# Predicted effects of binder mutations at the CopZ interface

The target is copper resistance protein CopZ from Cyanobacteriota, possibly a single domain of it, and the binder is an 81-residue minibinder.

Target sequence: MTATTPLQLNVPDMACQGCADAIAQAVRRHDPDSQLEADLERKTVWLHTSASEAQVAEAIRNAGYSVA

Starting binder sequence: MGKMFKKLSKNGKRVYKLLVKKAKEELPDVDEEEIEEVVDEMFTPNMVKRLAKKKMSDEEIEEFVEIQKKGVVAEIKERRA

Structure prediction before any mutation:
């Protein structure tokens, strides 16, 4: 609805809250002010961050997770 | 060790052992078995494959483990909440 939309990425192998928090930490290494929300049922993350989608996807992959 | 440990590559076993050790150091009152149960869940099939294929320096392993440790601690706190 708003003009500003967080980055939305699918992380199919995000199995638990621990996985989501590890992903958030990986992104925070690039952007300490980032905020992540996760839906474990839909395997989706939403990120409010100044980092590009490419940078975020790389951070998630480096943490050991897939990005669809 | 947990059930996932036996299935891991040499590199994966190094990461698994270090992760459990570091998590136990941060949560000394939590049984190692409980820590291992969470670690088993966090080692997804894709993560296991990445660890088997990638050669990692000691620095890369420590950085990776620190990231995963934050997740392990958070999951344990979530389960106990």

All structures here are models, and every effect on binding is computed from them and remains untested by experiment.

## 1. Glu66→Leu/Ile67→Val

The parent, meaning the best design so far, is here the starting design. Both mutations lie on binder helix 5. Glu66 only grazes target Arg29, whereas Ile67 rests against target Ala22, Ala26 and Arg29. Binding by the Glu66→Leu/Ile67→Val variant is predicted to resemble that of the parent, which is retained. Leu66 makes no lasting contact with the target. Val67 still touches Ala22 and Ala26 and adds Gln25 while losing Arg29, probably because it keeps a similar branched, hydrophobic shape.

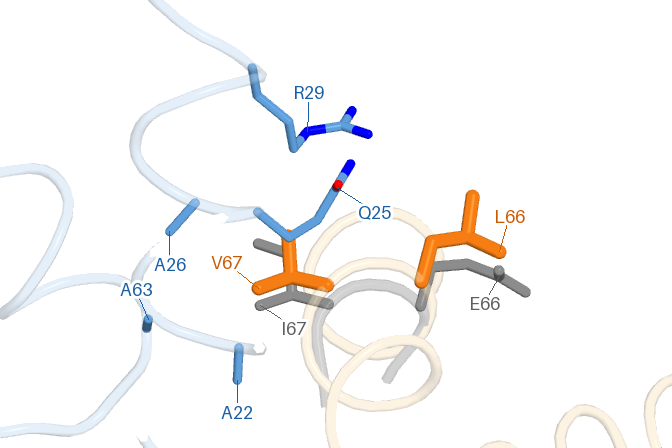
Close-up of Ile67→Val and Glu66→Leu near target Ala22, Gln25, Ala26, Arg29 and Ala63, with the old side chains gray, the new ones orange and the target's residues blue. Throughout, dashed lines are the polar contacts of just the one model drawn; a bond that most other predictions lack is treated as absent in the text.

## 2. Glu41→Pro/Met42→Ser

These neighbors sit on binder helix 3. Glu41 lightly touches target Ala15 and Cys16, and Met42 covers target Gly18. The double mutation is likely a severe setback, so neither change is kept. The model no longer places the binder with confidence, and the new contacts cannot be read. One plausible contributor is the short, polar Ser42, which offers far less surface than Met; the share due to Pro41 is unresolved.

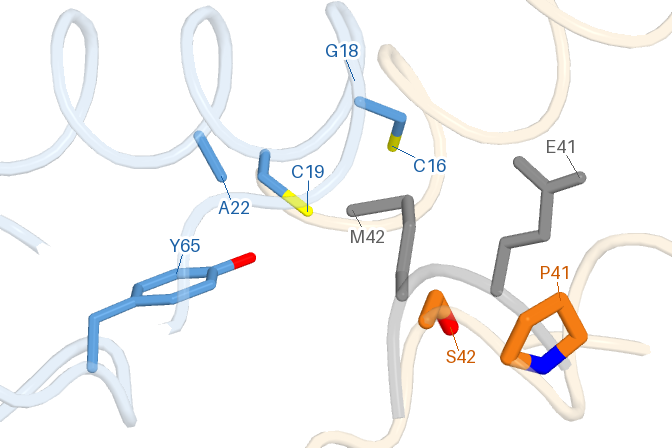
Close-up of Met42→Ser and Glu41→Pro, with target Cys16, Gly18, Cys19, Ala22 and Tyr65.

## 3. Thr44→Asn/Met47→Tyr

Thr44, in the loop before binder helix 4, hydrogen-bonds to target Asp13 and lies against it. Met47, on helix 4, contacts target Gly64 and Tyr65. What this pair does to binding, by prediction, is weaken it greatly, and the parent stands. No dependable arrangement of the two chains emerges. The bulkier, more rigid Tyr47 may fit poorly where Met sat, but the variant does not separate its effect from that of Asn44.

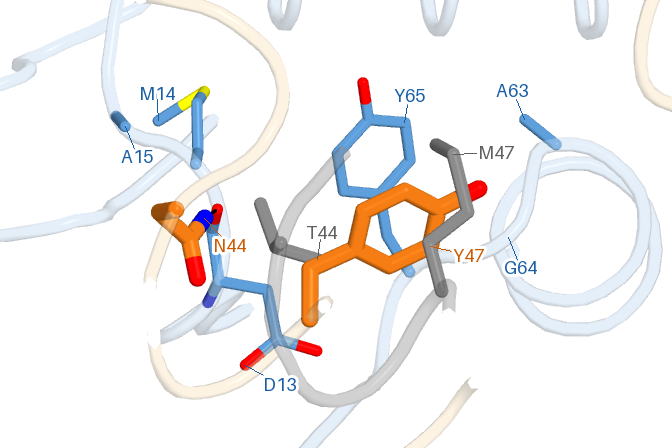
Close-up of Thr44→Asn and Met47→Tyr, with target Asp13, Met14, Ala15, Ala63, Gly64 and Tyr65.

## 4. Asn46→Arg/Lys70→Pro

Asn46, on binder helix 4, hydrogen-bonds to target Ser66. Lys70, on helix 5, lies along target Gln25. Binding by the Asn46→Arg/Lys70→Pro variant is predicted to trail that of the parent by a wide margin, so the parent is unchanged. The model is unsure how this variant docks. Proline is generally a poor fit inside a helix, which may explain part of the loss; what Arg46 contributes cannot be told apart.

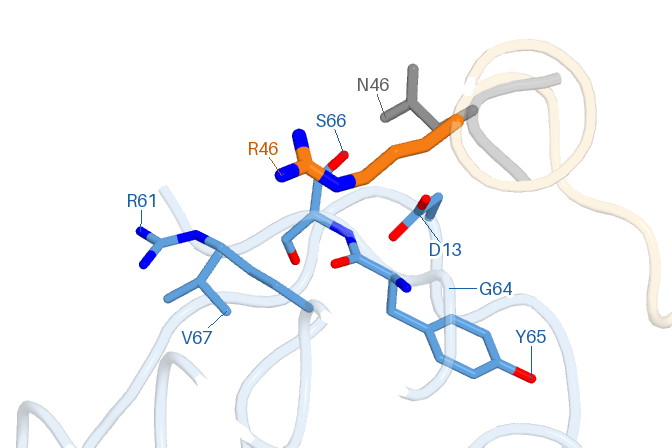
Close-up of Asn46→Arg, the variant laid onto the earlier design's pose, with target Asp13, Arg61, Gly64, Tyr65, Ser66 and Val67.

## 5. Met42→Phe/Thr44→Gly/Ile67→Ala/Gly71→Ser

Four positions change together. In the parent, Met42 covers target Gly18, Thr44 hydrogen-bonds to Asp13, and Ile67 sits against Ala22, Ala26 and Arg29. Gly71, on binder helix 5, runs close to target Gly18, Asp21 and Ala22. The quadruple mutation is likely a major setback and is dropped. The modeled complex is too uncertain to assign new contacts. Ala67 keeps little of the hydrophobic surface of Ile, a possible factor, though any of the other three may matter as much.

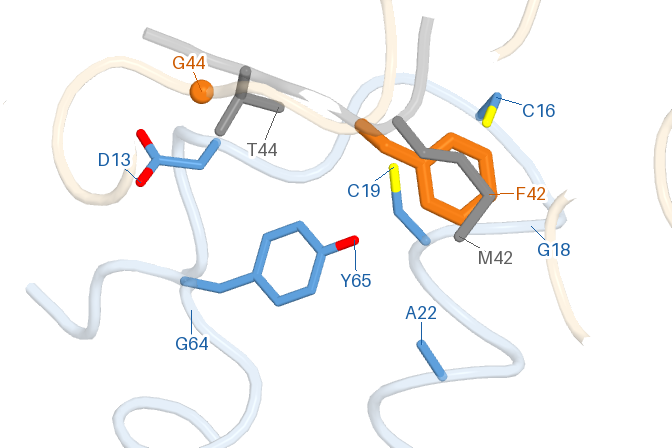
Close-up of Met42→Phe and Thr44→Gly, with target Asp13, Cys16, Gly18, Cys19, Ala22, Gly64 and Tyr65.

## 6. Glu41→Gln/Arg50→Tyr/Phe64→Val/Gln68→Arg

Glu41 has only light contact with target Ala15 and Cys16. Arg50, on binder helix 4, hydrogen-bonds to the backbone of target Arg61 and also touches Gly64. On helix 5, Phe64 covers target Ala63, and Gln68 hydrogen-bonds to the Ala63 backbone and to Tyr65. What these four mutations do to binding is, by prediction, weaken it sharply; the parent remains in place. The interface is not modeled reliably. Val64 is smaller than Phe and lacks its ring, so it may cover Ala63 less well, but the loss cannot be pinned on it alone.

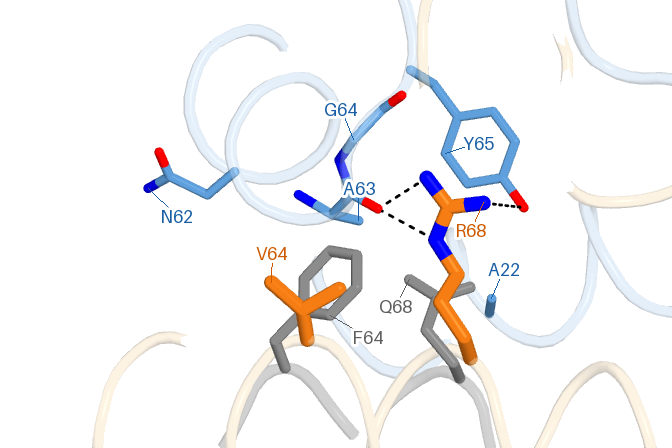
Close-up of Gln68→Arg and Phe64→Val, with target Ala22, Asn62, Ala63, Gly64 and Tyr65.

## 7. Glu66→Asp/Glu75→Arg

Both residues are on binder helix 5. Glu66 only skims target Arg29. Glu75 touches target Cys16 and hydrogen-bonds to the backbone of Gln17 and Gly18. Binding by the Glu66→Asp/Glu75→Arg variant is predicted to fall far short of the parent's, and both mutations are discarded. Again the model commits to no clear pose. Arg75 replaces the carboxylate that made those hydrogen bonds with a longer, oppositely charged group, which is a reasonable but unproven cause.

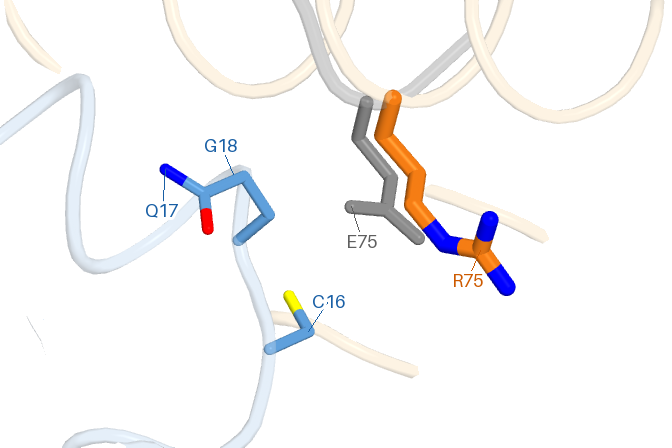
Close-up of Glu75→Arg, with target Cys16, Gln17 and Gly18.

## 8. Met42→Ile/Glu63→Leu/Gln68→Glu/Ala74→Ile

Met42 covers target Gly18. Glu63, on binder helix 5, forms a salt bridge with target Arg29. Gln68 hydrogen-bonds to Tyr65 and the Ala63 backbone, while Ala74, further along the same helix, sits against Asp21. This combination is likely a heavy setback, leaving the parent as it was. Its contacts cannot be assigned with confidence. Leu63 has no charge to pair with Arg29, which may account for some of the loss; the other three mutations remain possible contributors.

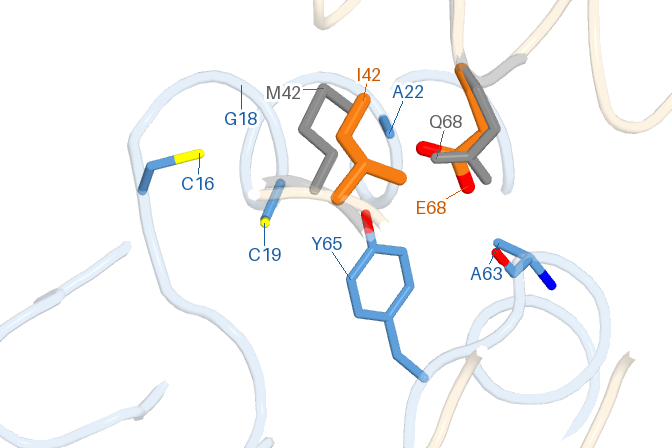
Close-up of Gln68→Glu and Met42→Ile, the variant laid onto the earlier design's pose, with target Cys16, Gly18, Cys19, Ala22, Ala63 and Tyr65.

## 9. Arg50→Leu/Lys70→Tyr

Arg50 hydrogen-bonds to the backbone of target Arg61 and touches Gly64, and Lys70 lies along target Gln25. What the Arg50→Leu/Lys70→Tyr pair does to binding is, by prediction, strengthen it. The variant becomes the new parent, carrying Leu50 and Tyr70. Leu50 has only loose contact with Arg61, Asn62 and Gly64, while Tyr70 reaches Asp21 as well as Gln25. Elsewhere, Thr44 loses its hydrogen bond to Asp13 and Glu75 its bond to the Gln17 backbone. The broad aromatic side chain of Tyr70 may outweigh these losses, though the two mutations are not tested apart.

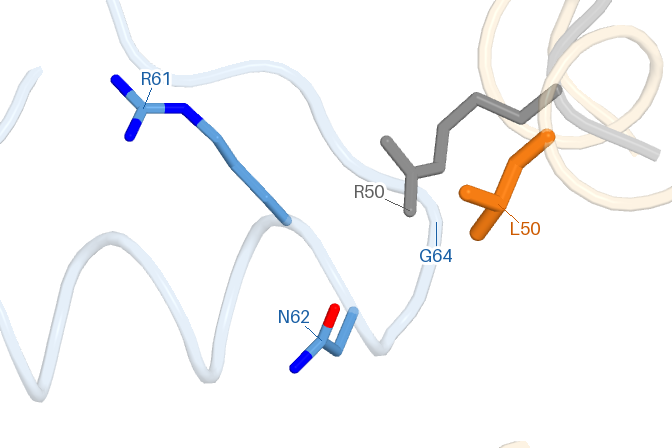
Close-up of Arg50→Leu, with target Arg61, Asn62 and Gly64.

## 10. Lys54→Ser/Ile67→His/Tyr70→Gln/Glu75→Leu

Lys54, in the loop after binder helix 4, brushes target Asn62. Ile67 lies against Ala22, Ala26 and Arg29, and the recently introduced Tyr70 against Asp21 and Gln25. Glu75 hydrogen-bonds to the backbone of Gly18. Binding by this quadruple variant is predicted to trail the parent's badly, so the parent is kept. No trustworthy interface is modeled. Polar His67 seems less suited than Ile to the alanines it would face, but four simultaneous changes leave the cause open.

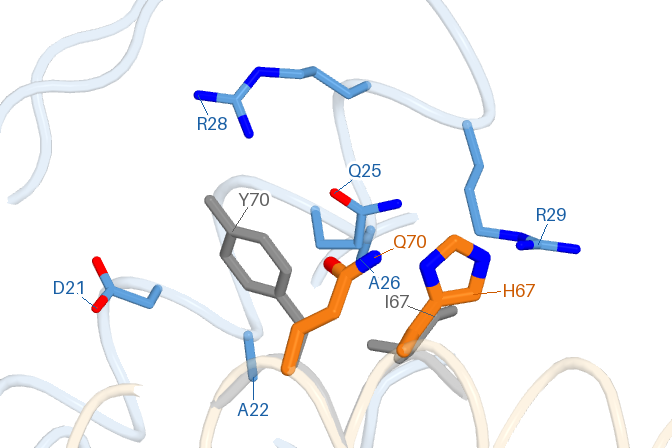
Close-up of Ile67→His and Tyr70→Gln, the variant laid onto the earlier design's pose, with target Asp21, Ala22, Gln25, Ala26, Arg28 and Arg29.

## 11. Gln68→His/Ala74→Asn

In the current parent, Gln68 hydrogen-bonds to the backbone of target Ala63, and Ala74 sits against Asp21. The Gln68→His/Ala74→Asn variant is likely a wash, and neither mutation is carried forward. His68 keeps the hydrogen bond and adds contact with Ala22, Ala63 and Tyr65, while Ile67 gains contact with Gln25. Asn74, however, meets Asp21 only marginally. A gain at one position may offset a loss at the other.

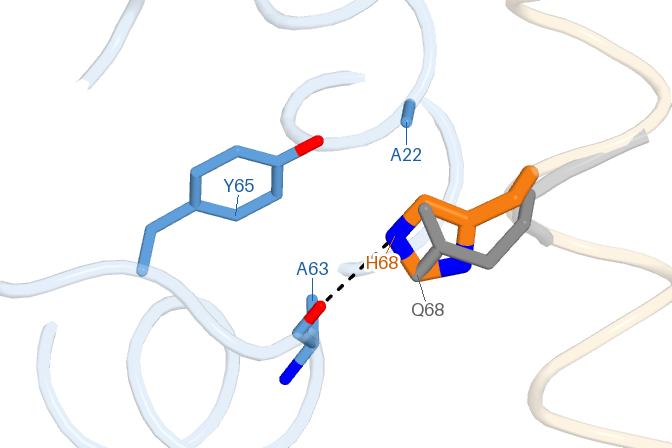
Close-up of Gln68→His, with target Ala22, Ala63 and Tyr65.

## 12. Glu63→Leu/Ile67→Val/Gly71→Glu/Ala74→Met

All four mutations fall on binder helix 5. Glu63 touches target Arg29, Ile67 covers Ala22, Ala26 and Arg29, Gly71 passes close to Gly18, Asp21 and Ala22, and Ala74 rests on Asp21. What this set does to binding is, by prediction, weaken it severely, and the parent persists. The model gives no firm placement. Glu71 would bring bulk and negative charge near Asp21, a likely source of strain, although its effect is not isolated.

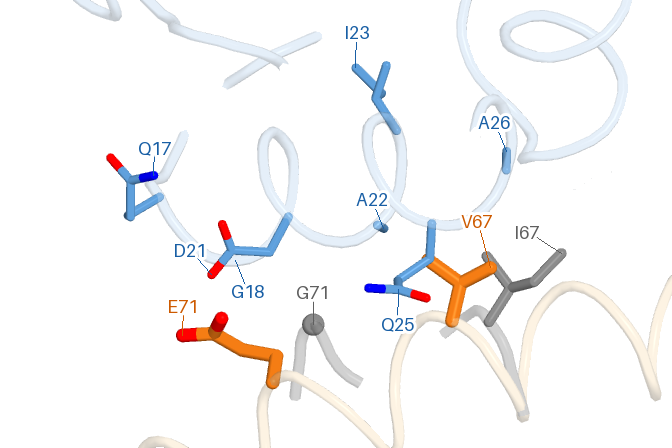
Close-up of Ile67→Val and Gly71→Glu, with target Gln17, Gly18, Asp21, Ala22, Ile23, Gln25 and Ala26.

## 13. Thr44→Asn/Ala74→Ser

Thr44 lies against target Asp13, and Ala74 against target Asp21. Binding by the Thr44→Asn/Ala74→Ser variant is predicted to surpass that of the parent, and both mutations are carried forward. Asn44 maintains the contact with Asp13. Ser74 stays against Asp21 and now hydrogen-bonds to it, so its small hydroxyl group may explain the gain, though Asn44 could also contribute.

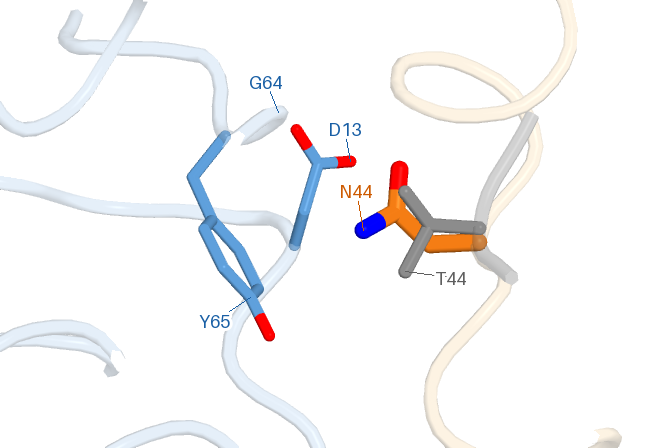
Close-up of Thr44→Asn, with target Asp13, Gly64 and Tyr65.

## 14. Glu37→Arg/Met42→His/Gln68→His/Glu78→Arg

Glu37, on binder helix 3, has no lasting contact with the target. Met42 covers target Gly18 and Cys19, and Gln68 hydrogen-bonds to the Ala63 backbone. Glu78, near the end of helix 5, contacts Gln17 but places its negative charge near that of Asp21. The quadruple mutation is likely an improvement and becomes the parent. Arg37 still touches nothing steadily, and His42 makes only light contacts. His68 keeps the hydrogen bond and adds Ala63 and Tyr65, while Arg78 stays on Gln17. Glu75 loses its packing against Cys16 and Gly18. Removing the like charges near Asp21 may help, but the gain belongs to the set.

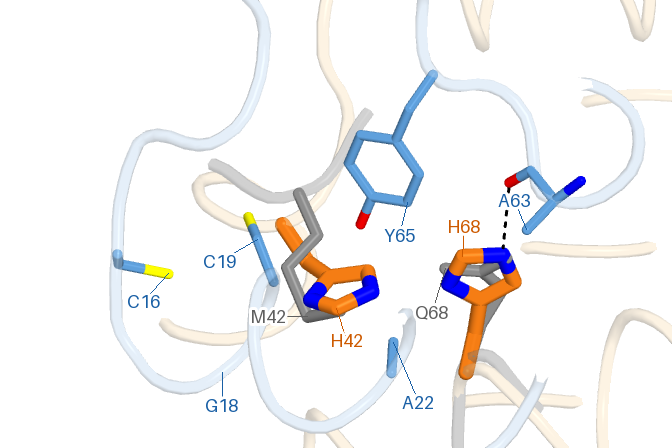
Close-up of Met42→His and Gln68→His, with target Cys16, Gly18, Cys19, Ala22, Ala63 and Tyr65.

## 15. Asn46→Asp/Glu63→Trp/Glu75→Ser/Arg78→Thr

Asn46 hydrogen-bonds to the backbone of target Gly64, Glu63 pairs with Arg29, Glu75 hydrogen-bonds to the Gly18 backbone, and Arg78 contacts Gln17. What these mutations do to binding is, by prediction, weaken it, and the parent is unchanged. Asp46 hydrogen-bonds to Ser66 but sits beside Asp13. Trp63 touches Ala26, Arg29 and Asn62 without a salt bridge. Ser75 hardly meets Gly18, and Thr78 has no steady contact. Like charges at Asp46 and Asp13 may add to the loss, which is shared among four changes.

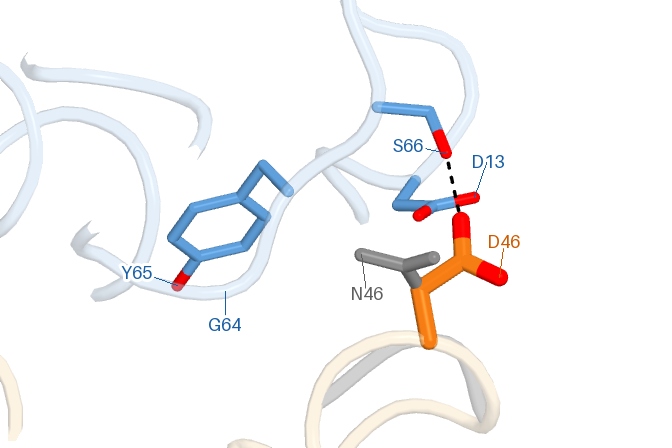
Close-up of Asn46→Asp, with target Asp13, Gly64, Tyr65 and Ser66.

## 16. His42→Thr/Asn44→Trp/Lys54→His/Arg78→Asn

His42 lightly touches target Gly18, Cys19, Ala22 and Tyr65. Asn44 lies against Asp13, Lys54 brushes Asn62, and Arg78 contacts Gln17. Binding by this variant is predicted to be far weaker than the parent's, and all four mutations are rejected. Thr42 contacts Cys16, and Trp44 covers Ala15, Cys16 and Cys19 instead of Asp13. His54 loses steady contact, Asn78 holds Gln17 only weakly, and Met47 loses its backbone hydrogen bond to Gly64. With contacts both gained and lost, the size of the drop is not clearly explained.

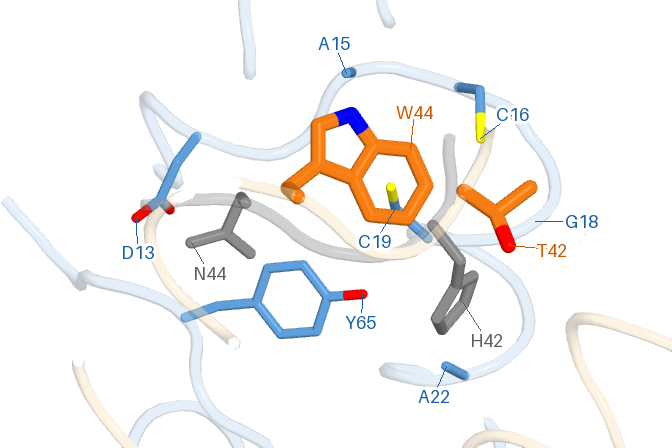
Close-up of Asn44→Trp and His42→Thr, with target Asp13, Ala15, Cys16, Gly18, Cys19, Ala22 and Tyr65.

## 17. Met47→Phe/Gly71→Ser/Glu75→Arg/Arg78→Ile

Met47 contacts target Gly64 and Tyr65, with a backbone hydrogen bond to Gly64. Gly71 runs near Gly18, Asp21 and Ala22, Glu75 hydrogen-bonds to the Gly18 backbone, and Arg78 touches Gln17. The combination is likely a profound setback, and the parent holds. The predicted complex is not well defined. Phe47 is more rigid than Met and may adapt less easily to this site, but the other mutations also disturb contacting positions.

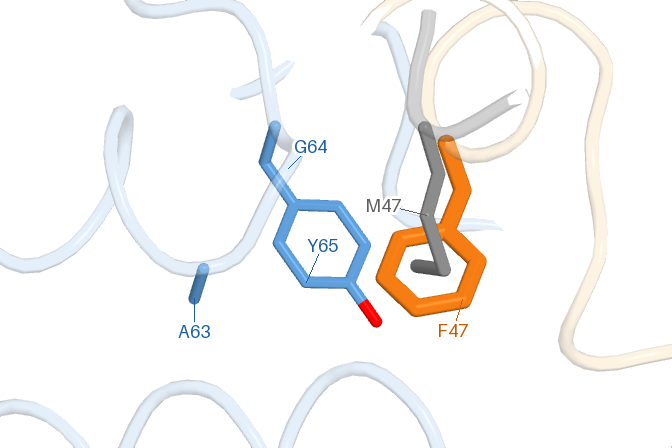
Close-up of Met47→Phe, the variant laid onto the earlier design's pose, with target Ala63, Gly64 and Tyr65.

## 18. Met1→Ser/Asp31→Ser

Both residues lie in binder loops, and neither has a steady contact with the target. What the Met1→Ser/Asp31→Ser pair does to binding is, by prediction, strengthen it, and both serines enter the parent. Neither touches the target steadily after the change, so the contacts offer no explanation.

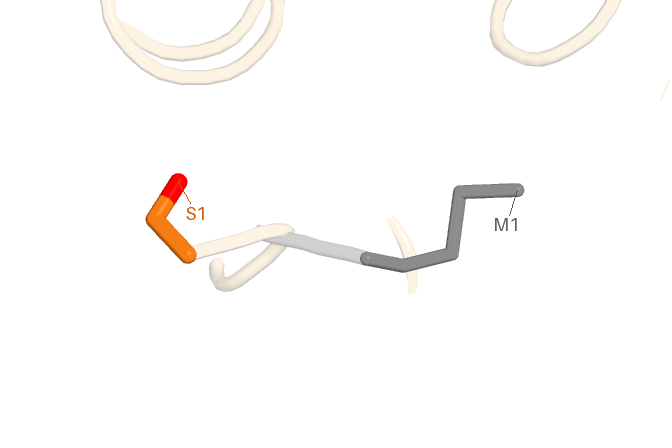
Close-up of Met1→Ser, the old binder laid onto the new pose, with no target residue close enough to be drawn.

## 19. Asn11→Arg/Lys53→Glu/Lys55→Pro/Phe64→Trp

Asn11 on binder helix 2, Lys53 on helix 4 and Lys55 in the following loop have no steady target contact. Phe64, on helix 5, covers target Ala63. Binding by this variant is predicted to surpass that of the parent, and all four mutations are adopted. The first three positions remain clear of the target. Trp64 still covers Ala63 and now hydrogen-bonds to the backbone of Asn62 and Ala63. Asn46 gains contact with Gly64, while Met47 loses its backbone hydrogen bond there. Trp's ability to combine aromatic surface with a hydrogen bond may account for the gain, though the other mutations could contribute.

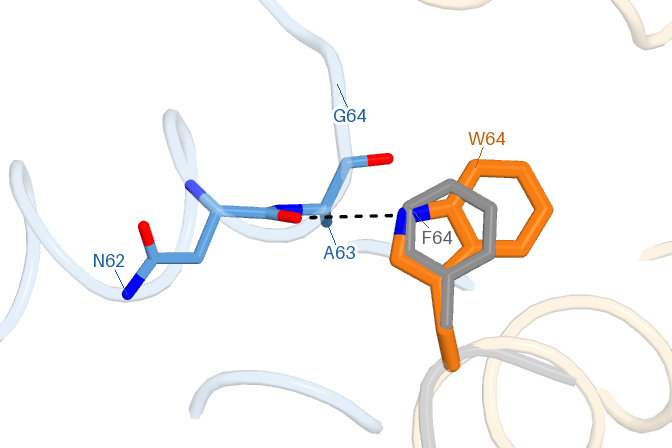
Close-up of Phe64→Trp, with target Asn62, Ala63 and Gly64.

## Final design

The last variant is the best design overall, and its binding is predicted to be far stronger than that of the starting design.

Final binder sequence: SGKMFKKLSKRGKRVYKLLVKKAKEELPDVSEEEIERVVDEHFNPNMVKLLAEKPMSDEEIEEWVEIHKYGVVSEIKRRRA

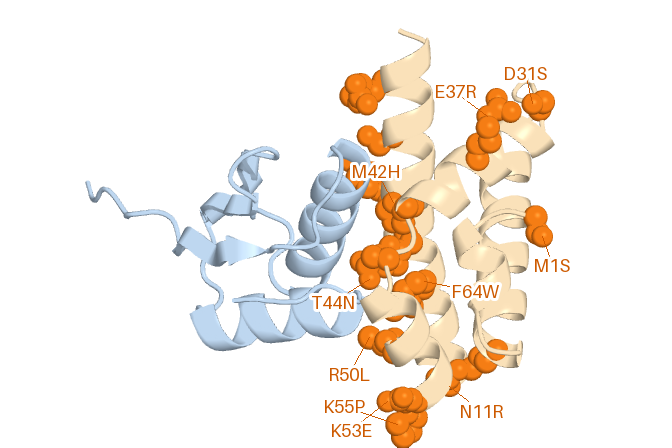
The whole final complex, with the target pale blue, the binder pale orange and the side chains that differ from the start shown as orange spheres.

## What this target wants from a binder

The predictions favor a binder whose helix 5 carries most of the interface, supported by helix 4 and the loop before it. Because most mutations were combined, these preferences are provisional.

Opposite target Ala22, Gln25, Ala26 and Arg29, position 67 favors a branched hydrophobic residue. Ile is retained; Val appears in one neutral and one poor combination, and Ala and His only in poor ones. Position 63 favors Glu, which can pair with Arg29; variants with Leu or Trp lose ground.

Around target Asn62, Ala63 and Tyr65, position 64 favors a large aromatic residue, with Trp in the final design. Position 68 accepts His, while Arg and Glu occur only in losing sets.

Near Asp21, Tyr70 and the small, polar Ser74 are favored. Added negative charge or bulk is best avoided here, including at the close-fitting Gly71. Glu75 suits the Gly18 backbone, and each replacement tried there accompanies a loss. Arg78 sits well against Gln17.

On the other side, Asn46 and Met47 serve Gly64 and Tyr65 better than the alternatives tried. Asn44 suits Asp13 in the later designs but also appears in an early failure, so its value may depend on its partners. Proline within the contacting helices is a poor prospect. Finally, some predicted gains include changes far from the target, so contacts alone do not account for everything.